Editing a nanobody against an Enterococcus PTS EIIB protein

The target was a PTS EIIB type-3 domain-containing protein from Enterococcus, possibly just one domain of it: MKKTILLVCTTGLTTNILVAKMQKLIFANDLPLELIAVPATELEREFAQYHADALLLSPQVRYLRPVVEKLVQDQQIPYEVINMAAYGMMDEVRILNSACTLLE

The starting binder was a nanobody (VHH): QVQLQESGGGLVQPGGSLRLSCAASGRFSSNSWVSWFRQAPGKEREFVAVALSSGGGTFYADSVQGRFTVSRDDAKNTVYLQMNSLKPEDTAVYYCAIWDPGRGPGTKSYWGQGTQVTVSS

The two are predicted to dock like this:
Amino acid sequence: MKKTILLVCTTGLTTNILVAKMQKLIFANDLPLELIAVPATELEREFAQYHADALLLSPQVRYLRPVVEKLVQDQQIPYEVINMAAYGMMDEVRILNSACTLLE
Amino acid sequence: QVQLQESGGGLVQPGGSLRLSCAASGRFSSNSWVSWFRQAPGKEREFVAVALSSGGGTFYADSVQGRFTVSRDDAKNTVYLQMNSLKPEDTAVYYCAIWDPGRGPGTKSYWGQGTQVTVSS
């Protein structure tokens, strides 16, 4: 069963590089995961369109926690805010490790 | 450069169990991902299981979920695959692989030579 992770973010060079690195890691290891980047302004629309198994919030959009909590409460979809140090270092391995523990 | 050697394969009846081991010739990083793949005759190699970085989670292909358990012992440079409730469709050559996040451009995957698992039907 393929799992879907929505990464809620702002647009920008750092975010685009991180998402690309994470997608390459998923592909290179044949993980049964799909990572979809979702701009913060599109969160509610994109959440309605996908059957997300987890959400990741970039540190810049942590203010969306209350919105995310309302969106996920009935479905018990786990979420977390990406660790700031890992995000700043574009540490795709650390971020995916943490996200994958949510999906257990 | 790391060399990998699988062991523990063999012939087993349906419903039986085997434990595969994958010994690495050198240290692999706690940040590495260690995985198992398999290839049946006439089929493409397919993902079986992965143990993420030390302290990370595990993932399994749907076909083995609940029956197989992957683990790693970084101190011994060894990866394991416990296979329970084996089925004839699990018959394949099993390969371990280590994906190492390298420094600078590019990362490297290291592959073992494979060990045969045969589940008689």
């Amino acid at each position: 069963m393929k799992k879907t992770i929505l990464l809620v973010c702002t647009t920008g060079l750092t975010t685009n590089i991180l998402v690309a690195k994470m997608q390459k890691l998923i592909f290179a290891n044949d993980l049964p995961l799909e990572l979809i980047a979702v701009p913060a302004t599109e969160l509610e629309r994109e959440f309605a369109q996908y059957h997300a198994d987890a959400l990741l919030l970039s540190p810049q959009v942590r203010y969306l926690r209350p919105v995310v909590e309302k969106l996920v409460q009935d479905q018990q979809i786990p979420y977390e805010v990406i660790n700031m140090a890992a995000y700043g270092m574009m540490d795709e391995v650390r971020i995916l490790n943490s996200a994958c523990t949510l999906l257990e | 450069q790391v060399q990998l050697q699988e062991s523990g394969g063999g012939l087993v009846q349906p419903g039986g169990s085997l434990r595969l081991s994958c010994a690495a010739s050198g240290r692999f990083s706690s940040n590495s991902w260690v995985s198992w793949f398999r290839q049946a005759p006439g089929k493409e190699r397919e993902f079986v299981a992965v143990a993420l970085s030390s302290g990370g989670g595990t993932f399994y292909a749907d076909s083995v979920q609940g029956r197989f358990t992957v683990s790693r012992d970084d101190a011994k440079n060894t990866v394991y695959l416990q296979m329970n409730s084996l089925k004839p469709e699990d018959t394949a050559v099993y390969y371990c692989a280590i994906w190492d996040p390298g420094r600078g451009p590019g990362t490297k995957s290291y592959w073992g030579q494979g060990t045969q698992v045969t589940v008689s039907s």

The site was largely helical, mixing the target's hydrophobic Leu25, Leu31, Val93, Leu96 and Cys100 with its polar Asn29, Asp30 and Asn97. All three of the nanobody's CDR loops met this surface, as did part of its framework. Numbering is sequential along each chain and follows no antibody scheme.

All structures and outcomes here were computed, and none was measured in the laboratory. Each variant was built on, and compared with, the best design so far, called the incumbent. Edited residues always belong to the binder, and the residues they touch belong to the target.

Variant 1. W33Y replaced a CDR1 tryptophan that lay against Leu25, Asn29, Leu31, Val93 and Leu96 and hydrogen-bonded to Asn97. F59Y added a hydroxyl to a CDR2 ring touching Leu33 and Leu103. With these edits, predicted binding came out weaker than for the incumbent. The complex could not be modelled reliably, so any cost of placing hydroxyls among leucines remained conjecture.

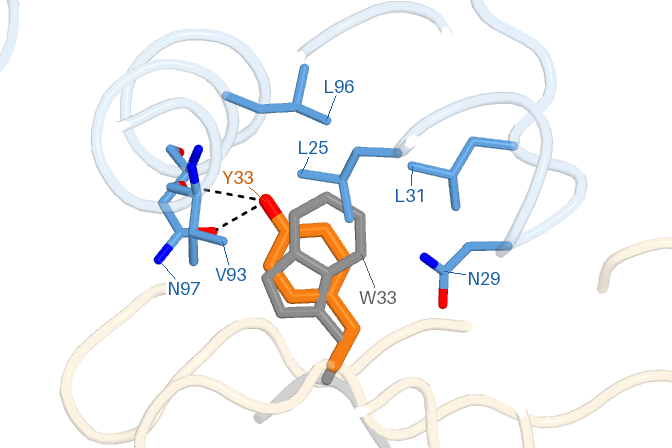
W33Y is shown with the target's Leu25, Asn29, Leu31, Val93, Leu96 and Asn97, with the old side chain gray, the new one orange and target residues blue. The close-ups each come from a single predicted structure, whose polar contacts are dashed; only those that persist from model to model count as bonds in the text.

Variant 2. F59V removed the ring beside Leu33 and Leu103, and P101V replaced a CDR3 proline resting on Val93. The pair weakened the predicted interaction. No dependable pose emerged. Valine has less reach than phenylalanine and less rigidity than proline, and either loss might have mattered.

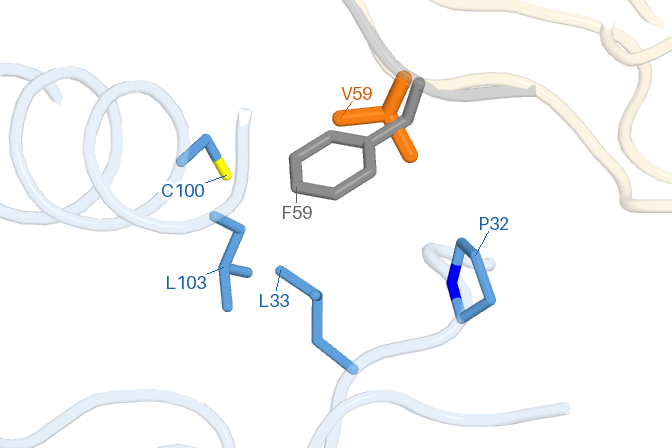
F59V is shown with the target's Pro32, Leu33, Cys100 and Leu103.

Variant 3. L52F enlarged a CDR2 leucine touching Asn97 and Cys100, while P105G replaced a CDR3 proline with no lasting target contact. This variant was a stronger predicted binder and became the incumbent. Phe52 kept both neighbours, and the binder's Arg45 gained a salt bridge to Asp30, although its Trp33, Ser53 and Asp62 lost hydrogen bonds. Fuller packing or a freer CDR3 could have helped, but the edits were not separated.

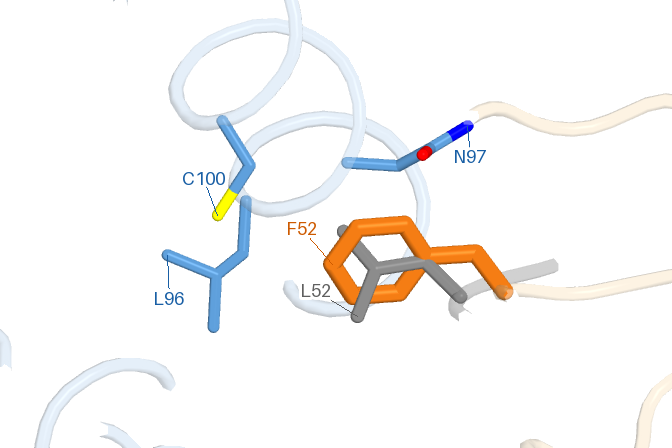
L52F is shown with the target's Leu96, Asn97 and Cys100.

Variant 4. G56Y put a large side chain on a CDR2 glycine that only grazed Asn97. The modelled interaction benefited, and the edit was carried forward. Tyr56 lay against Asn97 and Ser98, and the binder's Trp33 and Ser53 backbone formed hydrogen bonds to Asn97, while a few packing contacts shifted. The ring probably covered helix surface that glycine could not reach.

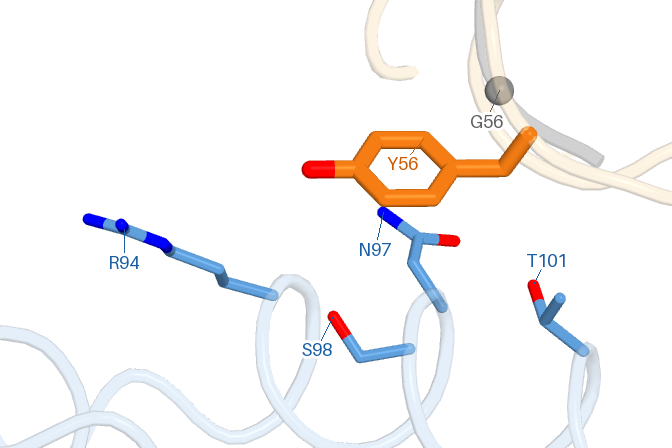
G56Y is shown with the target's Arg94, Asn97, Ser98 and Thr101.

Variant 5. Y56F took the hydroxyl off the ring lying against Asn97 and Ser98, and G57H replaced a glycine that brushed Thr101 and Glu104. With both edits, predicted binding came out far weaker than for the incumbent. The pose was too uncertain to show whether the missing hydroxyl or the added bulk was responsible.

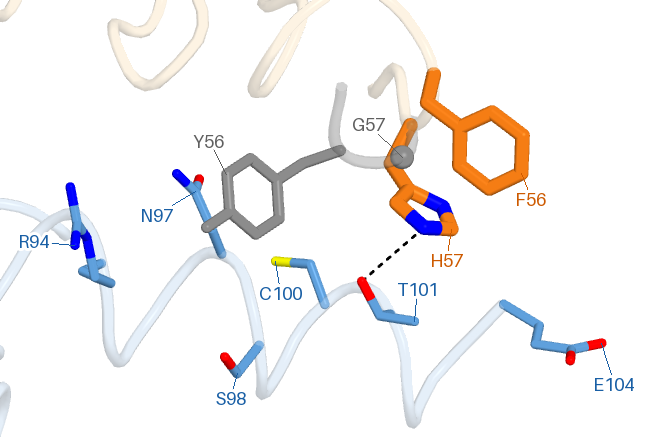
Y56F and G57H are shown with the target's Arg94, Asn97, Ser98, Cys100, Thr101 and Glu104.

Variant 6. F52Y added a hydroxyl to the ring on Cys100, and G57N placed an amide at the glycine near Thr101 and Glu104. Together they weakened the predicted interaction. Tyr52 touched Leu31 and Cys100, and Asn57 hydrogen-bonded to Glu104, but the binder shifted. Its framework residues Phe37 and Phe47 lost their hold on the target's Asp30, Leu31 and Pro32, which may have outweighed the new bonds.

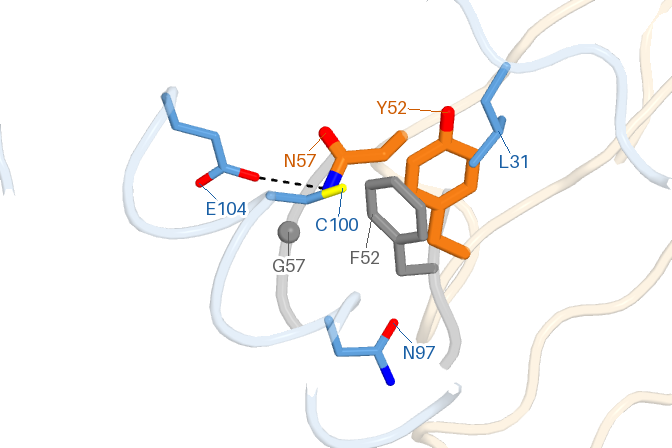
F52Y and G57N are shown with the target's Leu31, Asn97, Cys100 and Glu104.

Variant 7. S53R replaced a serine that hydrogen-bonded to Asn97 through both side chain and backbone. W99F shrank a CDR3 ring touching Leu25, Asn29 and Val93. This variant was a much weaker predicted binder than the incumbent. It had no trustworthy pose, though a long, charged arginine might plausibly have crowded the space that serine occupied.

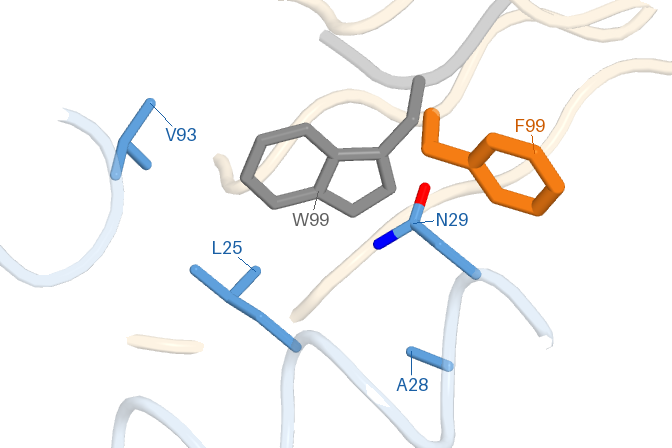
W99F is shown with the target's Leu25, Ala28, Asn29 and Val93.

Variant 8. F52R and Y56N exchanged two rings, one on Cys100 and one on Asn97 and Ser98, for polar side chains. The modelled interaction suffered badly. Arg52 still reached Cys100, but Asn56 found no steady partner, the pose moved, and the binder's Ser53 lost its backbone bond to Asn97. Losing both flat surfaces probably left CDR2 poorly seated on the helix.

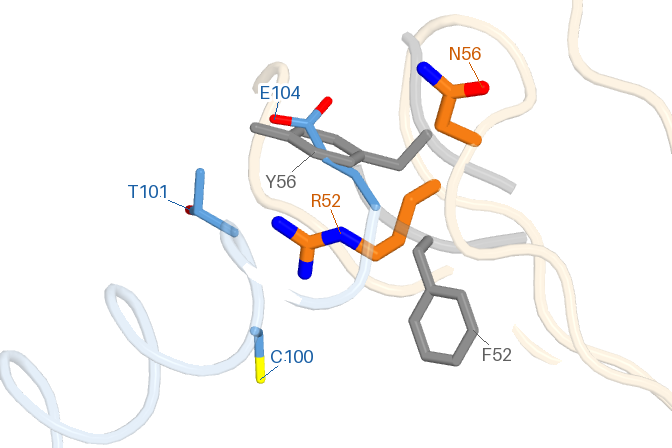
F52R and Y56N are shown with the target's Cys100, Thr101 and Glu104, the old binder laid onto the new pose.

Variant 9. Y56R put a positive charge in place of the tyrosine on Asn97 and Ser98, and G57D put a negative one at the glycine near Thr101 and Glu104. With these edits, predicted binding came out far weaker. The binder could not be placed with confidence, so repulsion from the target's Arg94 and Glu104 was only a possible explanation.

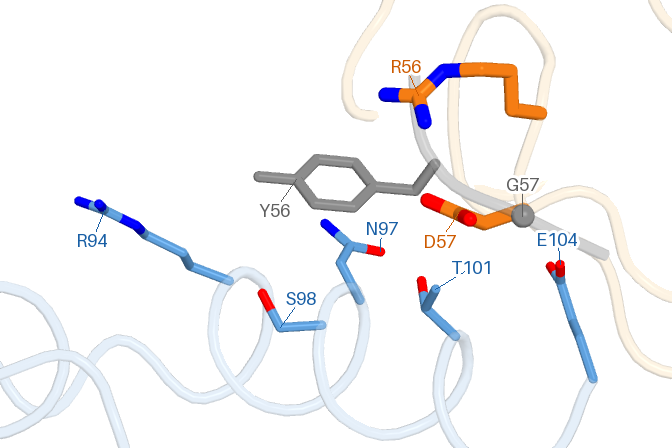
Y56R and G57D are shown with the target's Arg94, Asn97, Ser98, Thr101 and Glu104, the variant laid onto the incumbent's pose.

Variant 10. Y56T shortened the side chain covering Asn97 and Ser98, and G57H again replaced the glycine beside Thr101 and Glu104. The combination greatly weakened the predicted interaction. His57 touched Cys100, Thr101 and Glu104 and hydrogen-bonded to the last, but Thr56 made no lasting contact and the binder's Ser53 lost its backbone bond to Asn97. The histidine's new contacts apparently could not offset what was lost.

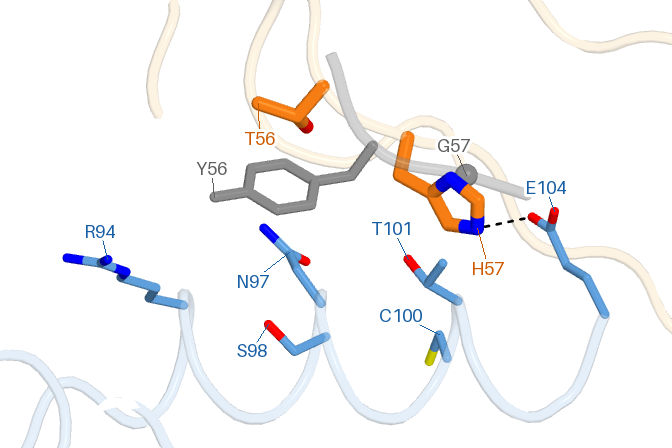
Y56T and G57H are shown with the target's Arg94, Asn97, Ser98, Cys100, Thr101 and Glu104.

Variant 11. F52L restored leucine beside Cys100, and W99F reduced the ring on Leu25, Asn29 and Val93. This variant was about equal to the incumbent in predicted binding and was not kept. Leu52 touched Asn97 and Cys100, and Phe99 held Leu25 and Asn29 while the binder's Pro101 took over Val93. Smaller hydrophobic residues seemed tolerable here, which cast suspicion on S53R in variant 7.

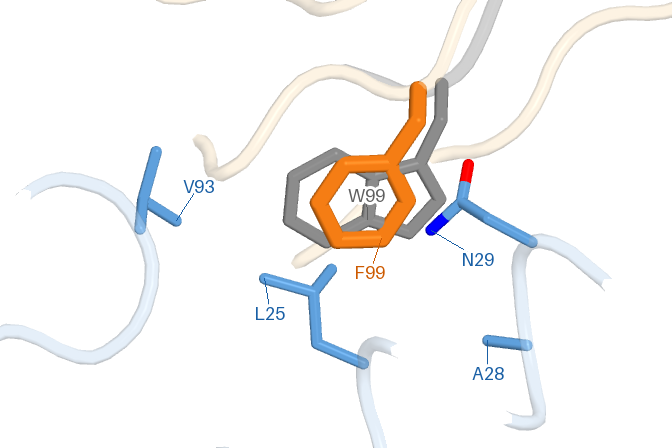
W99F is shown with the target's Leu25, Ala28, Asn29 and Val93.

Variant 12. G57R lengthened the residue near Thr101 and Glu104, and W99Y replaced the tryptophan on Leu25, Asn29 and Val93. The modelled interaction suffered. Arg57 touched Thr101 without forming a salt bridge to Glu104, and the binder's Thr58 lost a backbone bond to that glutamate. Tyr99 kept the same partners as Phe99 had, so the arginine or the added hydroxyl may have carried the cost.

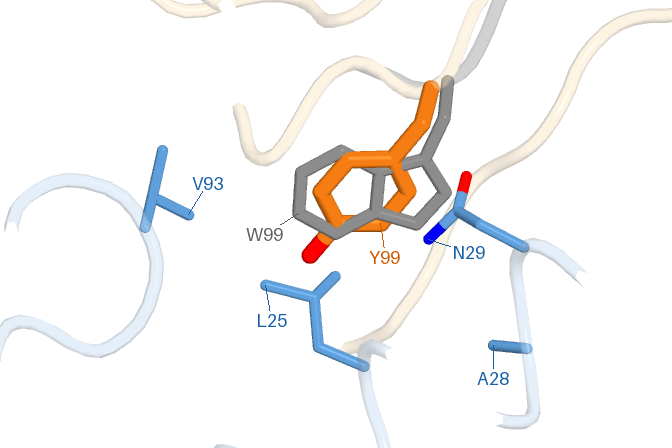
W99Y is shown with the target's Leu25, Ala28, Asn29 and Val93.

Variant 13. F52G removed the side chain on Cys100, and S53R again replaced the serine bonded to Asn97. With this pair, predicted binding came out far weaker than for the incumbent. As in the earlier Arg53 variant, no reliable pose was found, although a gap left at position 52 could also have contributed.

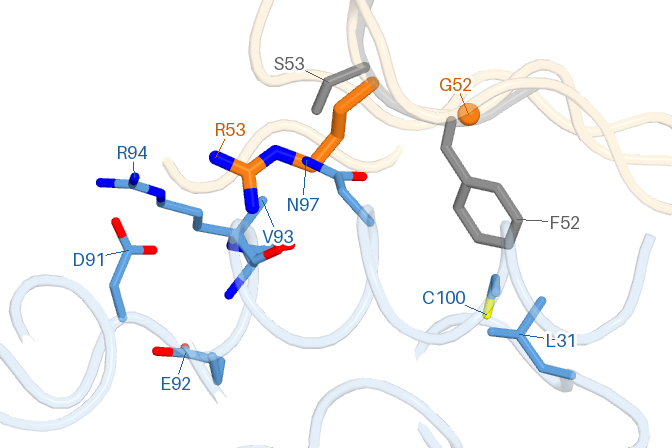
F52G and S53R are shown with the target's Leu31, Val93, Arg94, Asn97 and Cys100, the variant laid onto the incumbent's pose.

Variant 14. Y56N alone replaced the tyrosine on Asn97 and Ser98. It weakened the predicted interaction. Asn56 made a backbone hydrogen bond to Asn97, but the bonds from the binder's Trp33 and Ser53 backbone disappeared, largely undoing the changes of variant 4. Tyrosine therefore seemed to support its neighbours as well as cover the helix. The steeper fall in variant 8 suggested that F52R had added its own penalty.

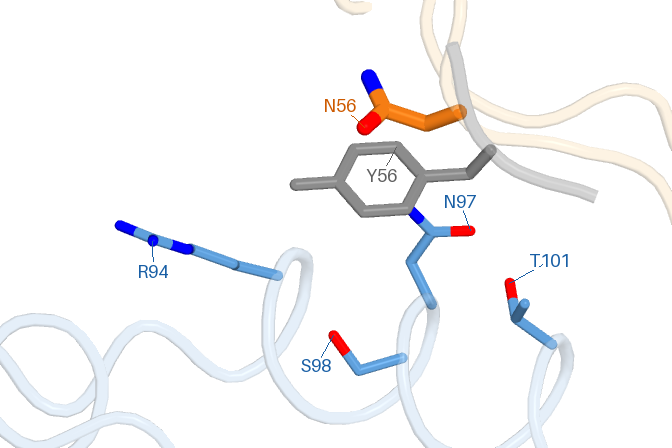
Y56N is shown with the target's Arg94, Asn97, Ser98 and Thr101.

Variant 15. W33F alone replaced the tryptophan that touched Leu25, Asn29, Leu31 and Leu96 and hydrogen-bonded to Asn97. This variant was a much weaker predicted binder, with no dependable pose. Phenylalanine is smaller and lacks the indole NH, so this incumbent may have relied on tryptophan's reach or its hydrogen bond.

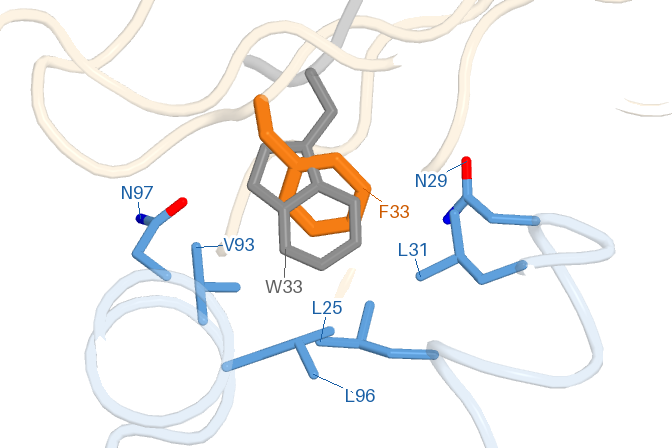
W33F is shown with the target's Leu25, Asn29, Leu31, Val93, Leu96 and Asn97.

Variant 16. N31D charged a CDR1 asparagine that skimmed Val93 and Asn97, and S53N replaced the serine bonded to Asn97. The modelled interaction benefited, and both edits entered the new incumbent. The binder's Asp31 had no steady contact and Asn53 only brushed Val93, so neither explained the gain directly. Elsewhere, its Trp33 and Tyr56 reached Val93, its Gly57 backbone bonded to Asn97, and its Trp33 let go of Leu31 and Asn97.

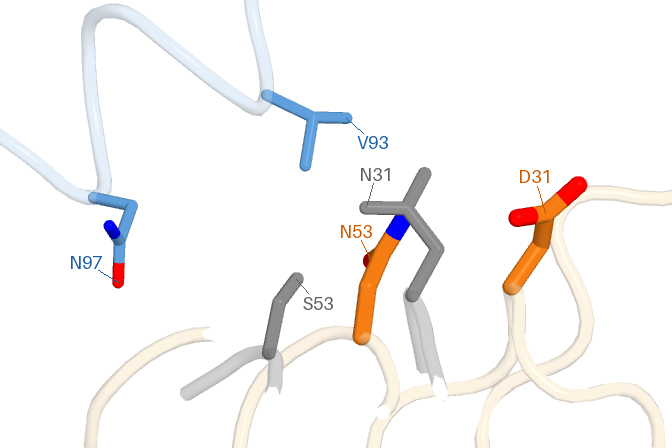
N31D and S53N are shown with the target's Val93 and Asn97.

Variant 17. N53M lengthened the residue brushing Val93, and G57Q replaced the glycine whose backbone now bonded to Asn97. With these edits, predicted binding came out far weaker. The pose was uncertain, but two long side chains may have crowded a loop lying close to the helix.

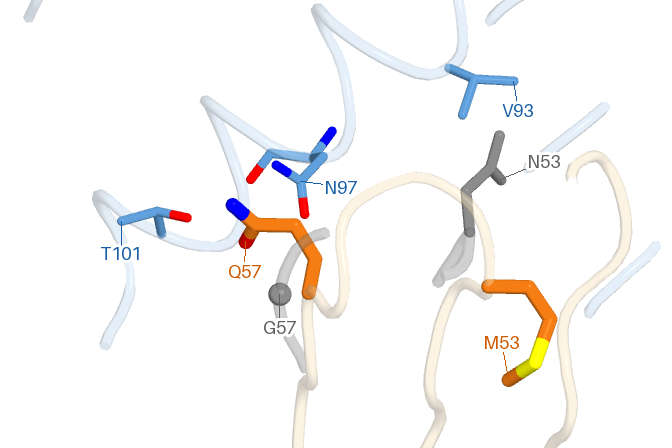
N53M and G57Q are shown with the target's Val93, Asn97 and Thr101, the variant laid onto the incumbent's pose.

Variant 18. N53P alone put a rigid residue in place of the asparagine near Val93. It weakened the predicted interaction. Pro53 only grazed Asn97. The binder's Trp33 regained Leu31 and its bond to Asn97, while Tyr56 left Val93 and Gly57 lost its backbone bond. In this setting, proline seemed to undo the arrangement reached in variant 16.

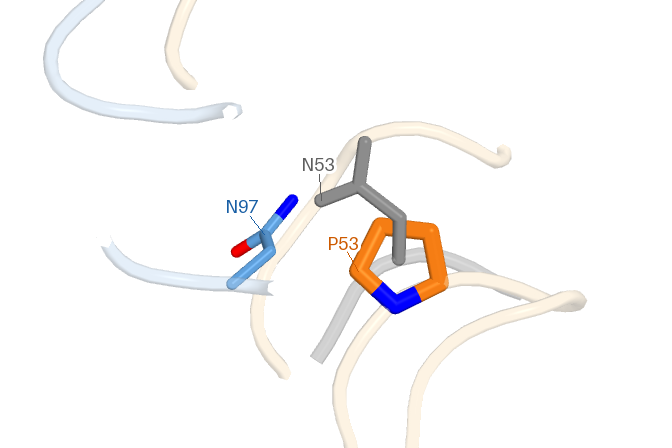
N53P is shown with the target's Asn97, the old binder laid onto the new pose.

Variant 19. W33F replaced the tryptophan now touching Leu25, Asn29 and Val93, and N53P replaced the asparagine at the edge of Val93. This variant was a stronger predicted binder and became the incumbent. Phe33 kept all three partners, Pro53 settled against Val93, and the binder's Val50, Phe52 and Trp99 gained Leu31, Leu96 and Ala28, respectively. Each edit had lost ground alone, although W33F had been tried on an earlier incumbent. With the indole no longer bonded to Asn97, a smaller ring may have cost little and allowed proline to fit.

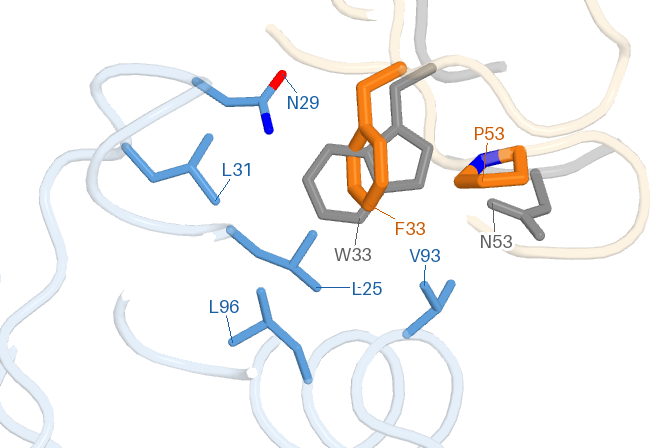
W33F and N53P are shown with the target's Leu25, Asn29, Leu31, Val93 and Leu96.

The best design overall was variant 19, which carried N31D, W33F, L52F, S53P, G56Y and P105G relative to the start. It had a confidently modelled interface and was predicted to bind far better than the starting nanobody.

Its sequence was: QVQLQESGGGLVQPGGSLRLSCAASGRFSSDSFVSWFRQAPGKEREFVAVAFPSGYGTFYADSVQGRFTVSRDDAKNTVYLQMNSLKPEDTAVYYCAIWDPGRGGGTKSYWGQGTQVTVSS

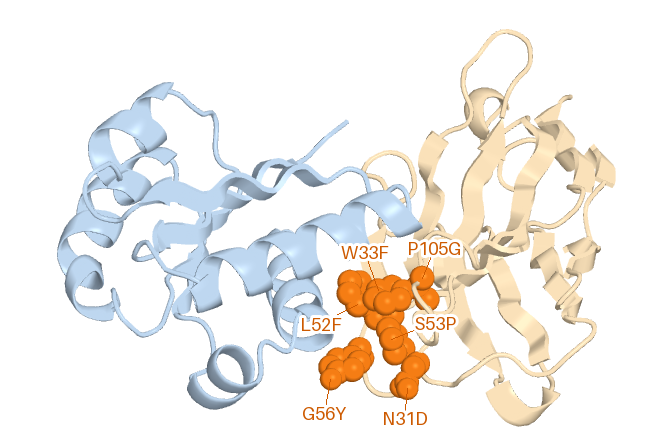
The whole final complex is shown with the target pale blue, the binder pale orange and the side chains that differ from the start as orange spheres.

For this target, the predictions favored a broad, mostly aromatic binder face. The binder's Phe33 and Trp99 covered the target's Leu25 and Asn29, and its Phe52 and Phe59 shared Cys100, with Phe52 also meeting Leu96 and Phe59 reaching Leu33 and Leu103. Tyr56, the one edit that helped by itself, lay across the target's Val93, Arg94 and Asn97. The binder's Phe37, Phe47 and Val50 held the target loop from Asp30 to Pro32, while its Asp62 formed a salt bridge with Lys3.

Between the rings, the predictions favored compact residues: proline at binder position 53 when paired with Phe33, and glycine at 57, whose backbone bonded to the target's Asn97. Leucine at 52 and phenylalanine at 99 were tolerated together. The changes to avoid were replacing Tyr56, putting arginine at 52 and, judging only from paired edits, putting long side chains at 53 or any side chain at 57. New hydrogen bonds did not guarantee better predicted binding, and positions 33 and 53 were best chosen together.